# Mutating a minibinder against ribosomal protein uL23

The target is the bacterial large ribosomal subunit protein uL23.

Target sequence: MSTIYDVLRRPVITEKSTYQAGKLNQYTFEVAPDATKTLVKDAVETLFDVDVVRVNIINVPAKRSRRARSRRLLVRKPGYKKAIVTLAEGQTIDAFEGVL

Starting minibinder sequence: PSVIEIMENEFQERYDITEDREVKRYIRRLQRILRKVKREKNRGNFRRAKRYARELKAVLGEDINRVSEAGLHDEAEFFGYMWFLALKLYKML

The predicted pose of the binder on its target:
């Protein structure tokens, strides 16, 4: 992991994470495999200029998947790490409201 | 891979699979702007590269609104992810 900008890989946008953002002030990101709570906090605070009060790290296990057309290829989805980031009360990632 | 390389791959993959002509047109415009960012960055013109990255971010915002209003929610999610990457690119330049 080269820089703090490499810590956050992509936002996780699902019905659950959208609910968490709107109701719980929680934002979910896929993060680098060696990301720590401290690195994630620093990255979010730097990128979005917000105060992070909590980070929860979740290791999502690898999953087996199969192409719909054929059983010959069992493609294993690699595991990944995600982080659920809770912001200080009254703060939001405003750029996300119109984008995410 | 670098943020630019990720964006290049993602735009091309989405372009290849999308059937909506307007979404294809939006992606081509974004690809053109991204090429300008890459070109200027490679030449060492970081102020100009940053200006194109800001343009990329702004156009992505417009495209998100367009596809959202059209009810194309998968496309809105895709452009939102690209917007996030464009923000990172802008901050890094």
């Amino acid at each position: 992991m080269s820089t703090i900008y490499d810590v956050l890989r992509r936002p996780v946008i699902t019905e659950k994470s959208t609910y968490q953002a709107g109701k719980l002030n929680q934002y979910t990101f896929e993060v680098a495999p060696d990301a720590t709570k401290t690195l994630v906090k620093d990255a979010v605070e730097t990128l979005f200029d917000v105060d992070v009060v909590r980070v929860n790290i979740i290791n999502v296990p690898a999953k087996r998947s199969r192409r719909a057309r054929s059983r010959r290829l069992l493609v294993r989805k690699p595991g990944y790490k995600k982080a659920i980031v809770t912001l200080a009360e009254g703060q939001t990632i405003d750029a996300f409201e119109g984008v995410l | 891979p670098s943020v630019i390389e990720i964006m290049e791959n993602e735009f091309q993959e989405r372009y290849d699979i999308t059937e909506d002509r307007e979404v294809k047109r939006y992606i081509r415009r974004l690809q053109r702007i991204l090429r300008k960012v890459k070109r200027e960055k490679n030449r060492g013109n970081f102020r100009r590269a940053k200006r194109y990255a800001r343009e990329l971010k702004a156009v992505l915002g417009e495209d998100i609104n367009r596809v959202s209003e059209a009810g194309l929610h998968d496309e809105a999610e895709f452009f939102g992810y690209m917007w996030f990457l464009a923000l990172k690119l802008y901050k890094m330049l």

Every structure and outcome here is an in silico prediction, reflecting a model's view of the interface rather than a measurement.

1. What does L87D, in the binder's fourth helix, do to the starting design? Prediction: the modelled interface deteriorates. A hydrophobic leucine becomes a charged aspartate, which generally suits helices less well. Neither version is placed reliably on the target, so contacts cannot explain the result. The starting sequence remains the working design.

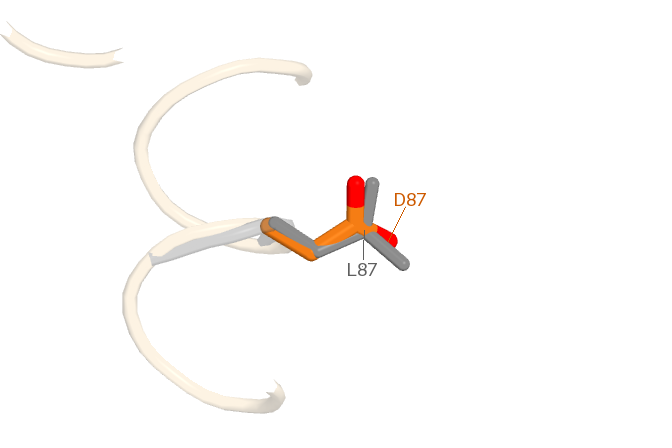
L87D, with the old binder overlaid on the new pose, the old side chain gray and the new one orange; target residues, blue in close-ups, are too distant to appear. Throughout, dashed lines are the polar contacts of just the one model drawn; the discussion ignores those that don't recur across predictions.

2. How does the binder respond to K91R, farther along helix 4? Prediction: the mutation is expected to impair binding. Arginine keeps lysine's positive charge but spreads it over a broader, flatter group. With the docking uncertain before and after, we can infer only that charge is not the whole story here.

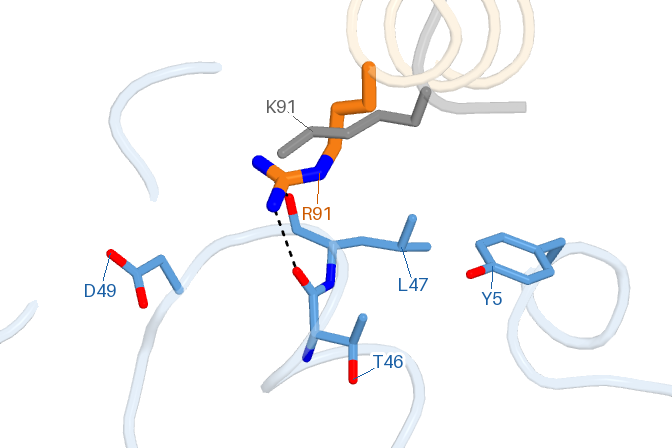
K91R beside target residues Tyr5, Thr46, Leu47 and Asp49.

3. What if E77W puts a tryptophan on helix 4? Prediction: the modelled interface worsens. The binder gives up a negative charge for a large aromatic ring, yet still finds no well-defined position on the target, so no particular contact can be blamed. Glu77 stays.

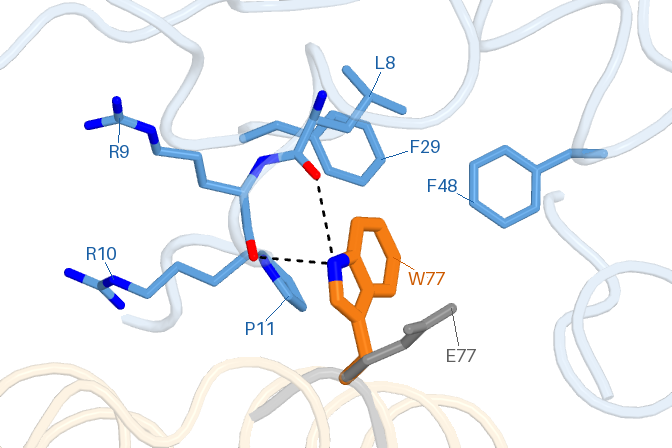
E77W, overlaid in the new pose, with target residues including Arg10, Pro11, Phe29 and Phe48.

4. What comes of exchanging one aromatic residue for another with W83F? Prediction: modelled binding is impaired. Phenylalanine offers this helix 4 position a smaller ring system and no hydrogen bond donor. Either difference could matter, but both complexes are too uncertain to say which.

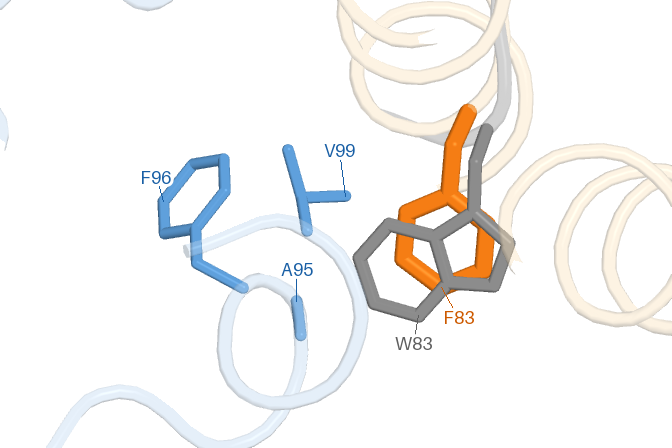
W83F near target residues Ala95, Phe96 and Val99.

5. How does the K88I mutant fare? Prediction: its modelled interface deteriorates. A long, flexible, positively charged side chain on helix 4 becomes a branched hydrocarbon that cannot form hydrogen bonds. There is no dependable binding arrangement to interpret, and the working design keeps Lys88.

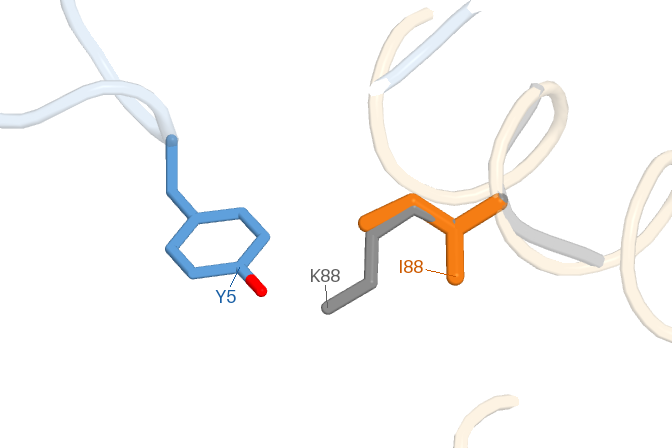
K88I, overlaid in the new pose, with the target's Tyr5.

6. What happens when E77R reverses a charge on helix 4? Prediction: binding is expected to suffer. Arginine is longer than glutamate as well as oppositely charged. Like tryptophan at this position, it leaves the binder's placement unresolved and the cause of the decline unknown.

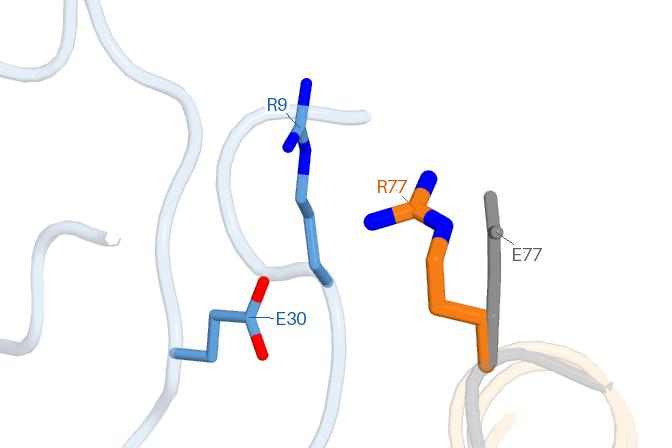
E77R, overlaid in the new pose, with target residues Arg9 and Glu30.

7. What is the effect of an aromatic ring at position 91, through K91Y? Prediction: the computed interface deteriorates. Tyrosine removes the charge and much of the flexibility. Lysine now outperforms both a charged and a neutral replacement, though there are no trustworthy contacts to show why.

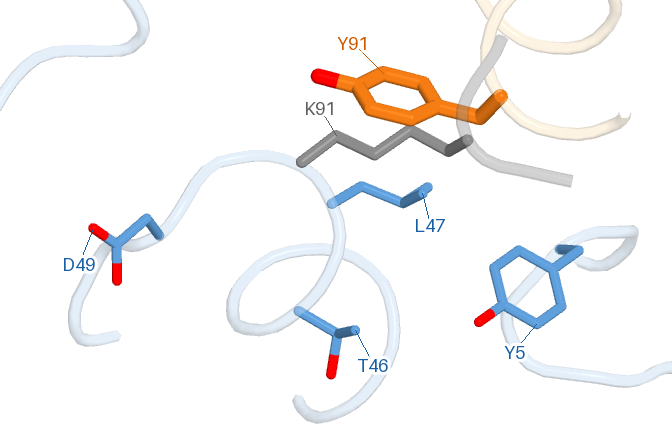
K91Y beside target residues Tyr5, Thr46, Leu47 and Asp49.

8. What does M92A do near the end of helix 4? Prediction: it impairs binding in the model. Alanine favors helices but has little of methionine's hydrophobic reach. Lost packing is conceivable, but remains a guess while neither binder docks convincingly.

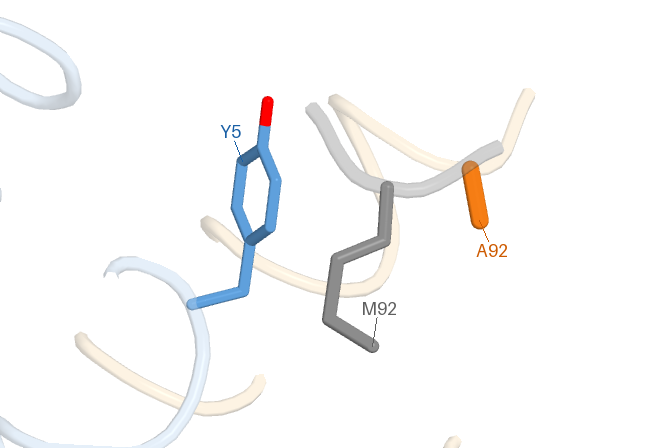
M92A next to the target's Tyr5.

9. How does E77M compare with the working design? Prediction: the modelled interface is poorer. Methionine is roughly as long as glutamate but uncharged, which suggests that length alone is not enough here. The binding geometry remains too doubtful to check that idea.

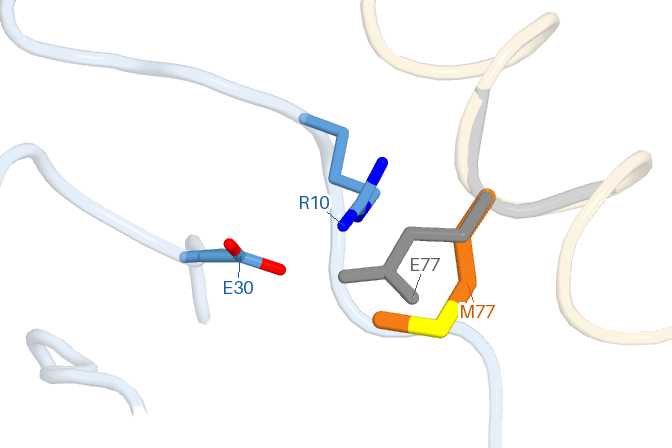
E77M, overlaid in the new pose, with target residues Arg10 and Glu30.

10. What about the opposite exchange at another site, M92E? Prediction: this is expected to impair binding. A carboxylate replaces the nonpolar side chain near the binder's C-terminus. Again no settled complex offers an explanation, and Met92 is retained.

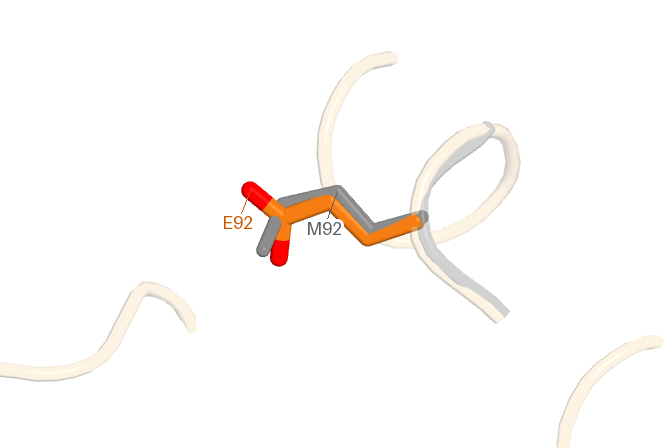
M92E, overlaid in the new pose, with no target residue near enough to show.

11. Where does Y81E leave the binder? Prediction: the modelled interface deteriorates. Helix 4 trades a broad aromatic surface for a negative charge, with no reliable contacts to compare. The working design is still the starting sequence.

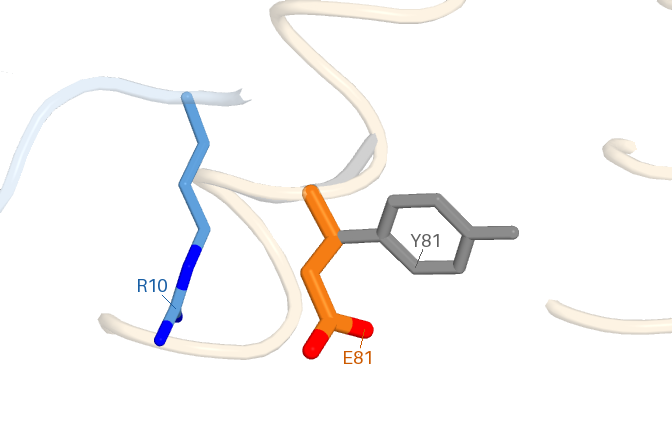
Y81E, overlaid in the new pose, with the target's Arg10.

12. What does S68K do on helix 3? Prediction: the modelled interface improves. The binder now takes up a defined position, in which Lys68 rests against the target's terminal Leu100 and hydrogen bonds to its backbone. Lysine plausibly reaches a tail that serine is too short to engage, offering a hydrocarbon stem for packing and an amine for backbone oxygens. S68K joins the working design.

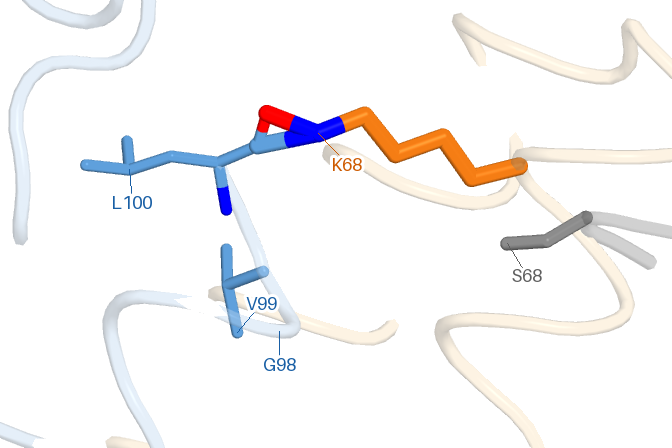
S68K with target residues Gly98, Val99 and Leu100.

13. What follows when G80I adds a side chain to helix 4? Prediction: modelled binding improves greatly. Gly80 only grazes the target's Val99, whereas Ile80 nestles against Ile13, Phe96 and Val99. The likely benefit is that isoleucine fills a gap beside these hydrophobic residues, and replacing glycine may also steady the helix. The binder's Lys68 loses its hydrogen bond and packing with target Leu100, apparently an affordable cost. G80I is carried forward.

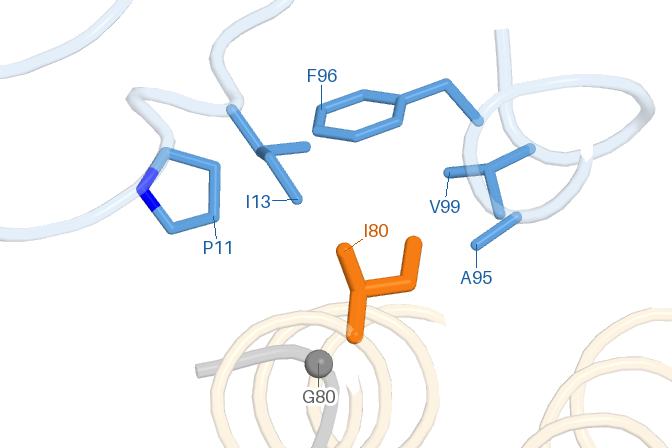
G80I among target residues Pro11, Ile13, Ala95, Phe96 and Val99.

14. How does G61M, on helix 3, change things? Prediction: it is expected to improve binding. Gly61 has no consistent partner on the target, while Met61 reaches Ala95 in a short helix near the target's C-terminus. The binder's Lys68 also gains a hydrogen bond to the backbone of that alanine. The benefit may therefore combine direct nonpolar packing with better seating of helix 3. The working design takes on G61M.

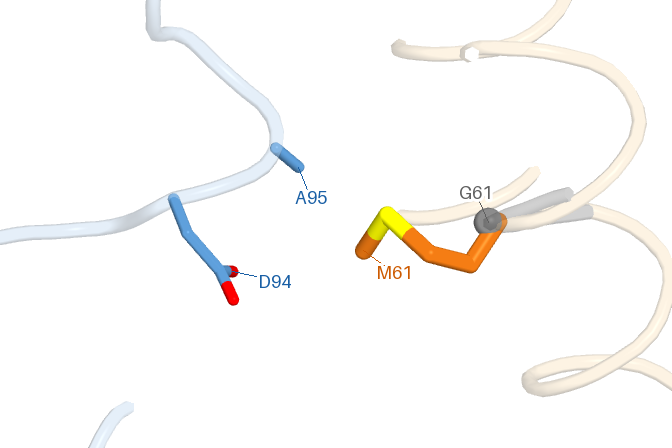
G61M beside target residues Asp94 and Ala95.

15. What happens when E77D shortens a side chain by one carbon and keeps its charge? Prediction: the modelled interface deteriorates sharply. Glu77 lies against the target's Ile13, but Asp77 makes no lasting contact. Helix 3 changes partners too: Met61 moves from target Ala95 to Gly98 and Val99, and Lys68 exchanges its hydrogen bonds to the backbone of Ala95 and Glu97 for bonding to that of Val99. Glutamate's reach seems to help hold the binder in register, although the earlier, larger replacements suggest its chemistry matters as well. Glu77 is kept.

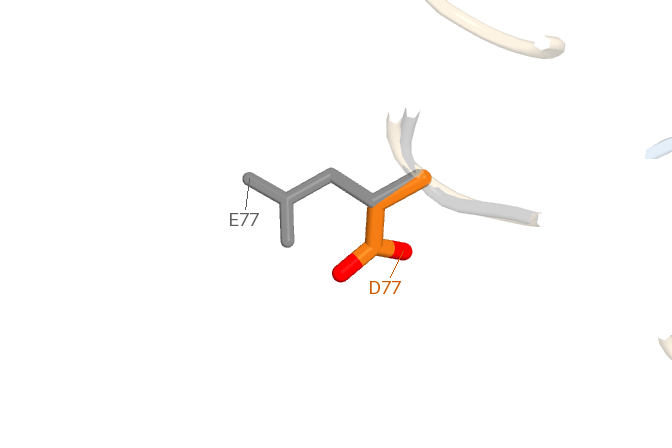
E77D, overlaid in the new pose, with no target residue close enough to draw.

16. How does a small polar residue do at position 91, in K91S? Prediction: modelled binding is severely impaired. Lys91 lies along the target's Tyr5 and Leu47 and forms a salt bridge with Asp49. Serine retains only the Tyr5 contact, and the binder's Phe84 also loses touch with target Leu47. Lysine appears to do two jobs, covering hydrophobic surface with its stem while its tip pairs with an acid. It stays in the working design.

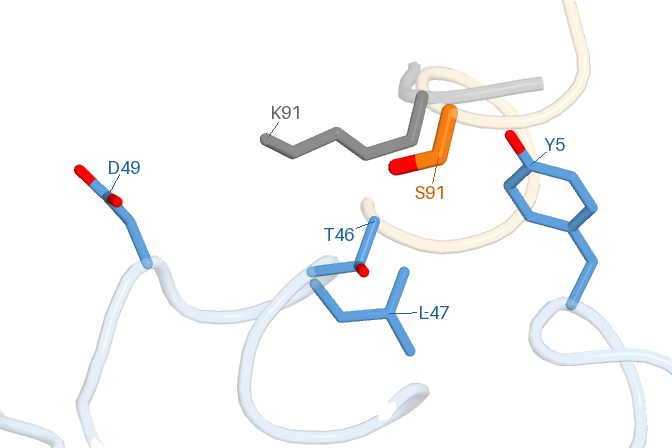
K91S with target residues Tyr5, Thr46, Leu47 and Asp49.

17. What does swapping leucine for its isomer do in L87I? Prediction: the computed interface deteriorates. Both side chains meet the target's Leu47 and Phe48, so the contact differences lie elsewhere. The binder's Ile80 parts from target Phe96 and its Phe84 from target Leu47, although its Lys91 gains a hydrogen bond to the backbone of target Thr46. Branching closer to the helix backbone may disturb the neighboring packing. Leu87 remains.

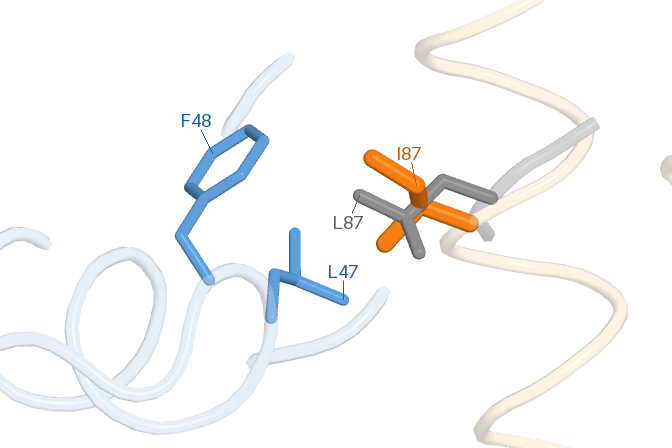
L87I against target residues Leu47 and Phe48.

18. What does a longer side chain do on helix 4 in A76M? Prediction: the modelled interface is essentially unchanged in quality. Ala76 just brushes the target's Val99 and methionine makes fuller contact with it, but the binder's Lys68 loses its hydrogen bond to the backbone of target Ala95. The gain and the loss may cancel, and the mutation is not adopted.

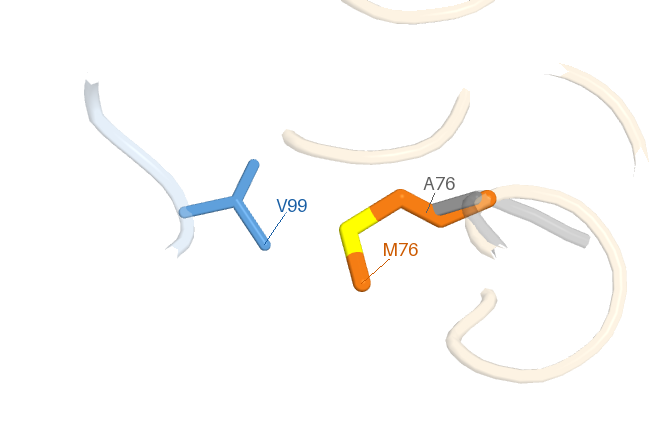
A76M next to the target's Val99.

The best design overall carries S68K, G80I and G61M. It has a confidently modelled interface and is predicted to bind far better than the starting sequence.

Final sequence: PSVIEIMENEFQERYDITEDREVKRYIRRLQRILRKVKREKNRGNFRRAKRYARELKAVLMEDINRVKEAGLHDEAEFFIYMWFLALKLYKML

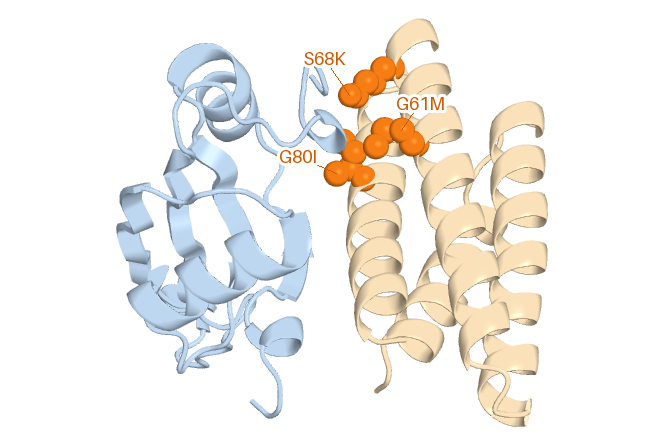
The whole final complex, with the target pale blue, the binder pale orange and the side chains introduced by G61M, S68K and G80I as orange spheres.

What does uL23 want from a binder? The predictions favor a helix with a broad hydrophobic face, supplied here by helix 4. Its Phe84 sits among target residues Leu8 to Pro11, Phe29, Leu47 and Phe48. Alongside, Trp83 covers target Phe48, Ile93 and Ala95, Leu87 meets target Leu47 and Phe48, and Ile80 fits against target Phe96 and Val99. Of the residues compared, the preferred ones are isoleucine at 80, the larger aromatic at 83 and leucine at 87. Phe84 is never mutated, so its importance is inferred from contacts alone.

Around that core, the predictions favor side chains with reach. The binder's Glu77 touches target Ile13, its Tyr81 lies against target Arg10, and its Met92 and Met61 meet target Tyr5 and Ala95, respectively. Binder lysines combine packing with polar bonds: Lys91 pairs with the target's Asp49, Lys88 bonds to the target backbone at Tyr5 and Leu8, and Lys68 does so at Ala95 and Glu97. The binder's His73, also untested, holds the target's tail at Val99 and Leu100.

The predictions disfavor leaving glycine at binder positions 61 and 80, putting acids at 81, 87 or 92, and especially shortening Glu77 to aspartate or Lys91 to serine. Extra bulk is no general remedy, since it brings no modelled gain at 76 and the larger residues tried at 77 and 91 do worse, albeit in a binder without a settled position. Even conservative swaps can impair predicted binding, so each side chain needs to suit its site in length and shape as well as in chemistry.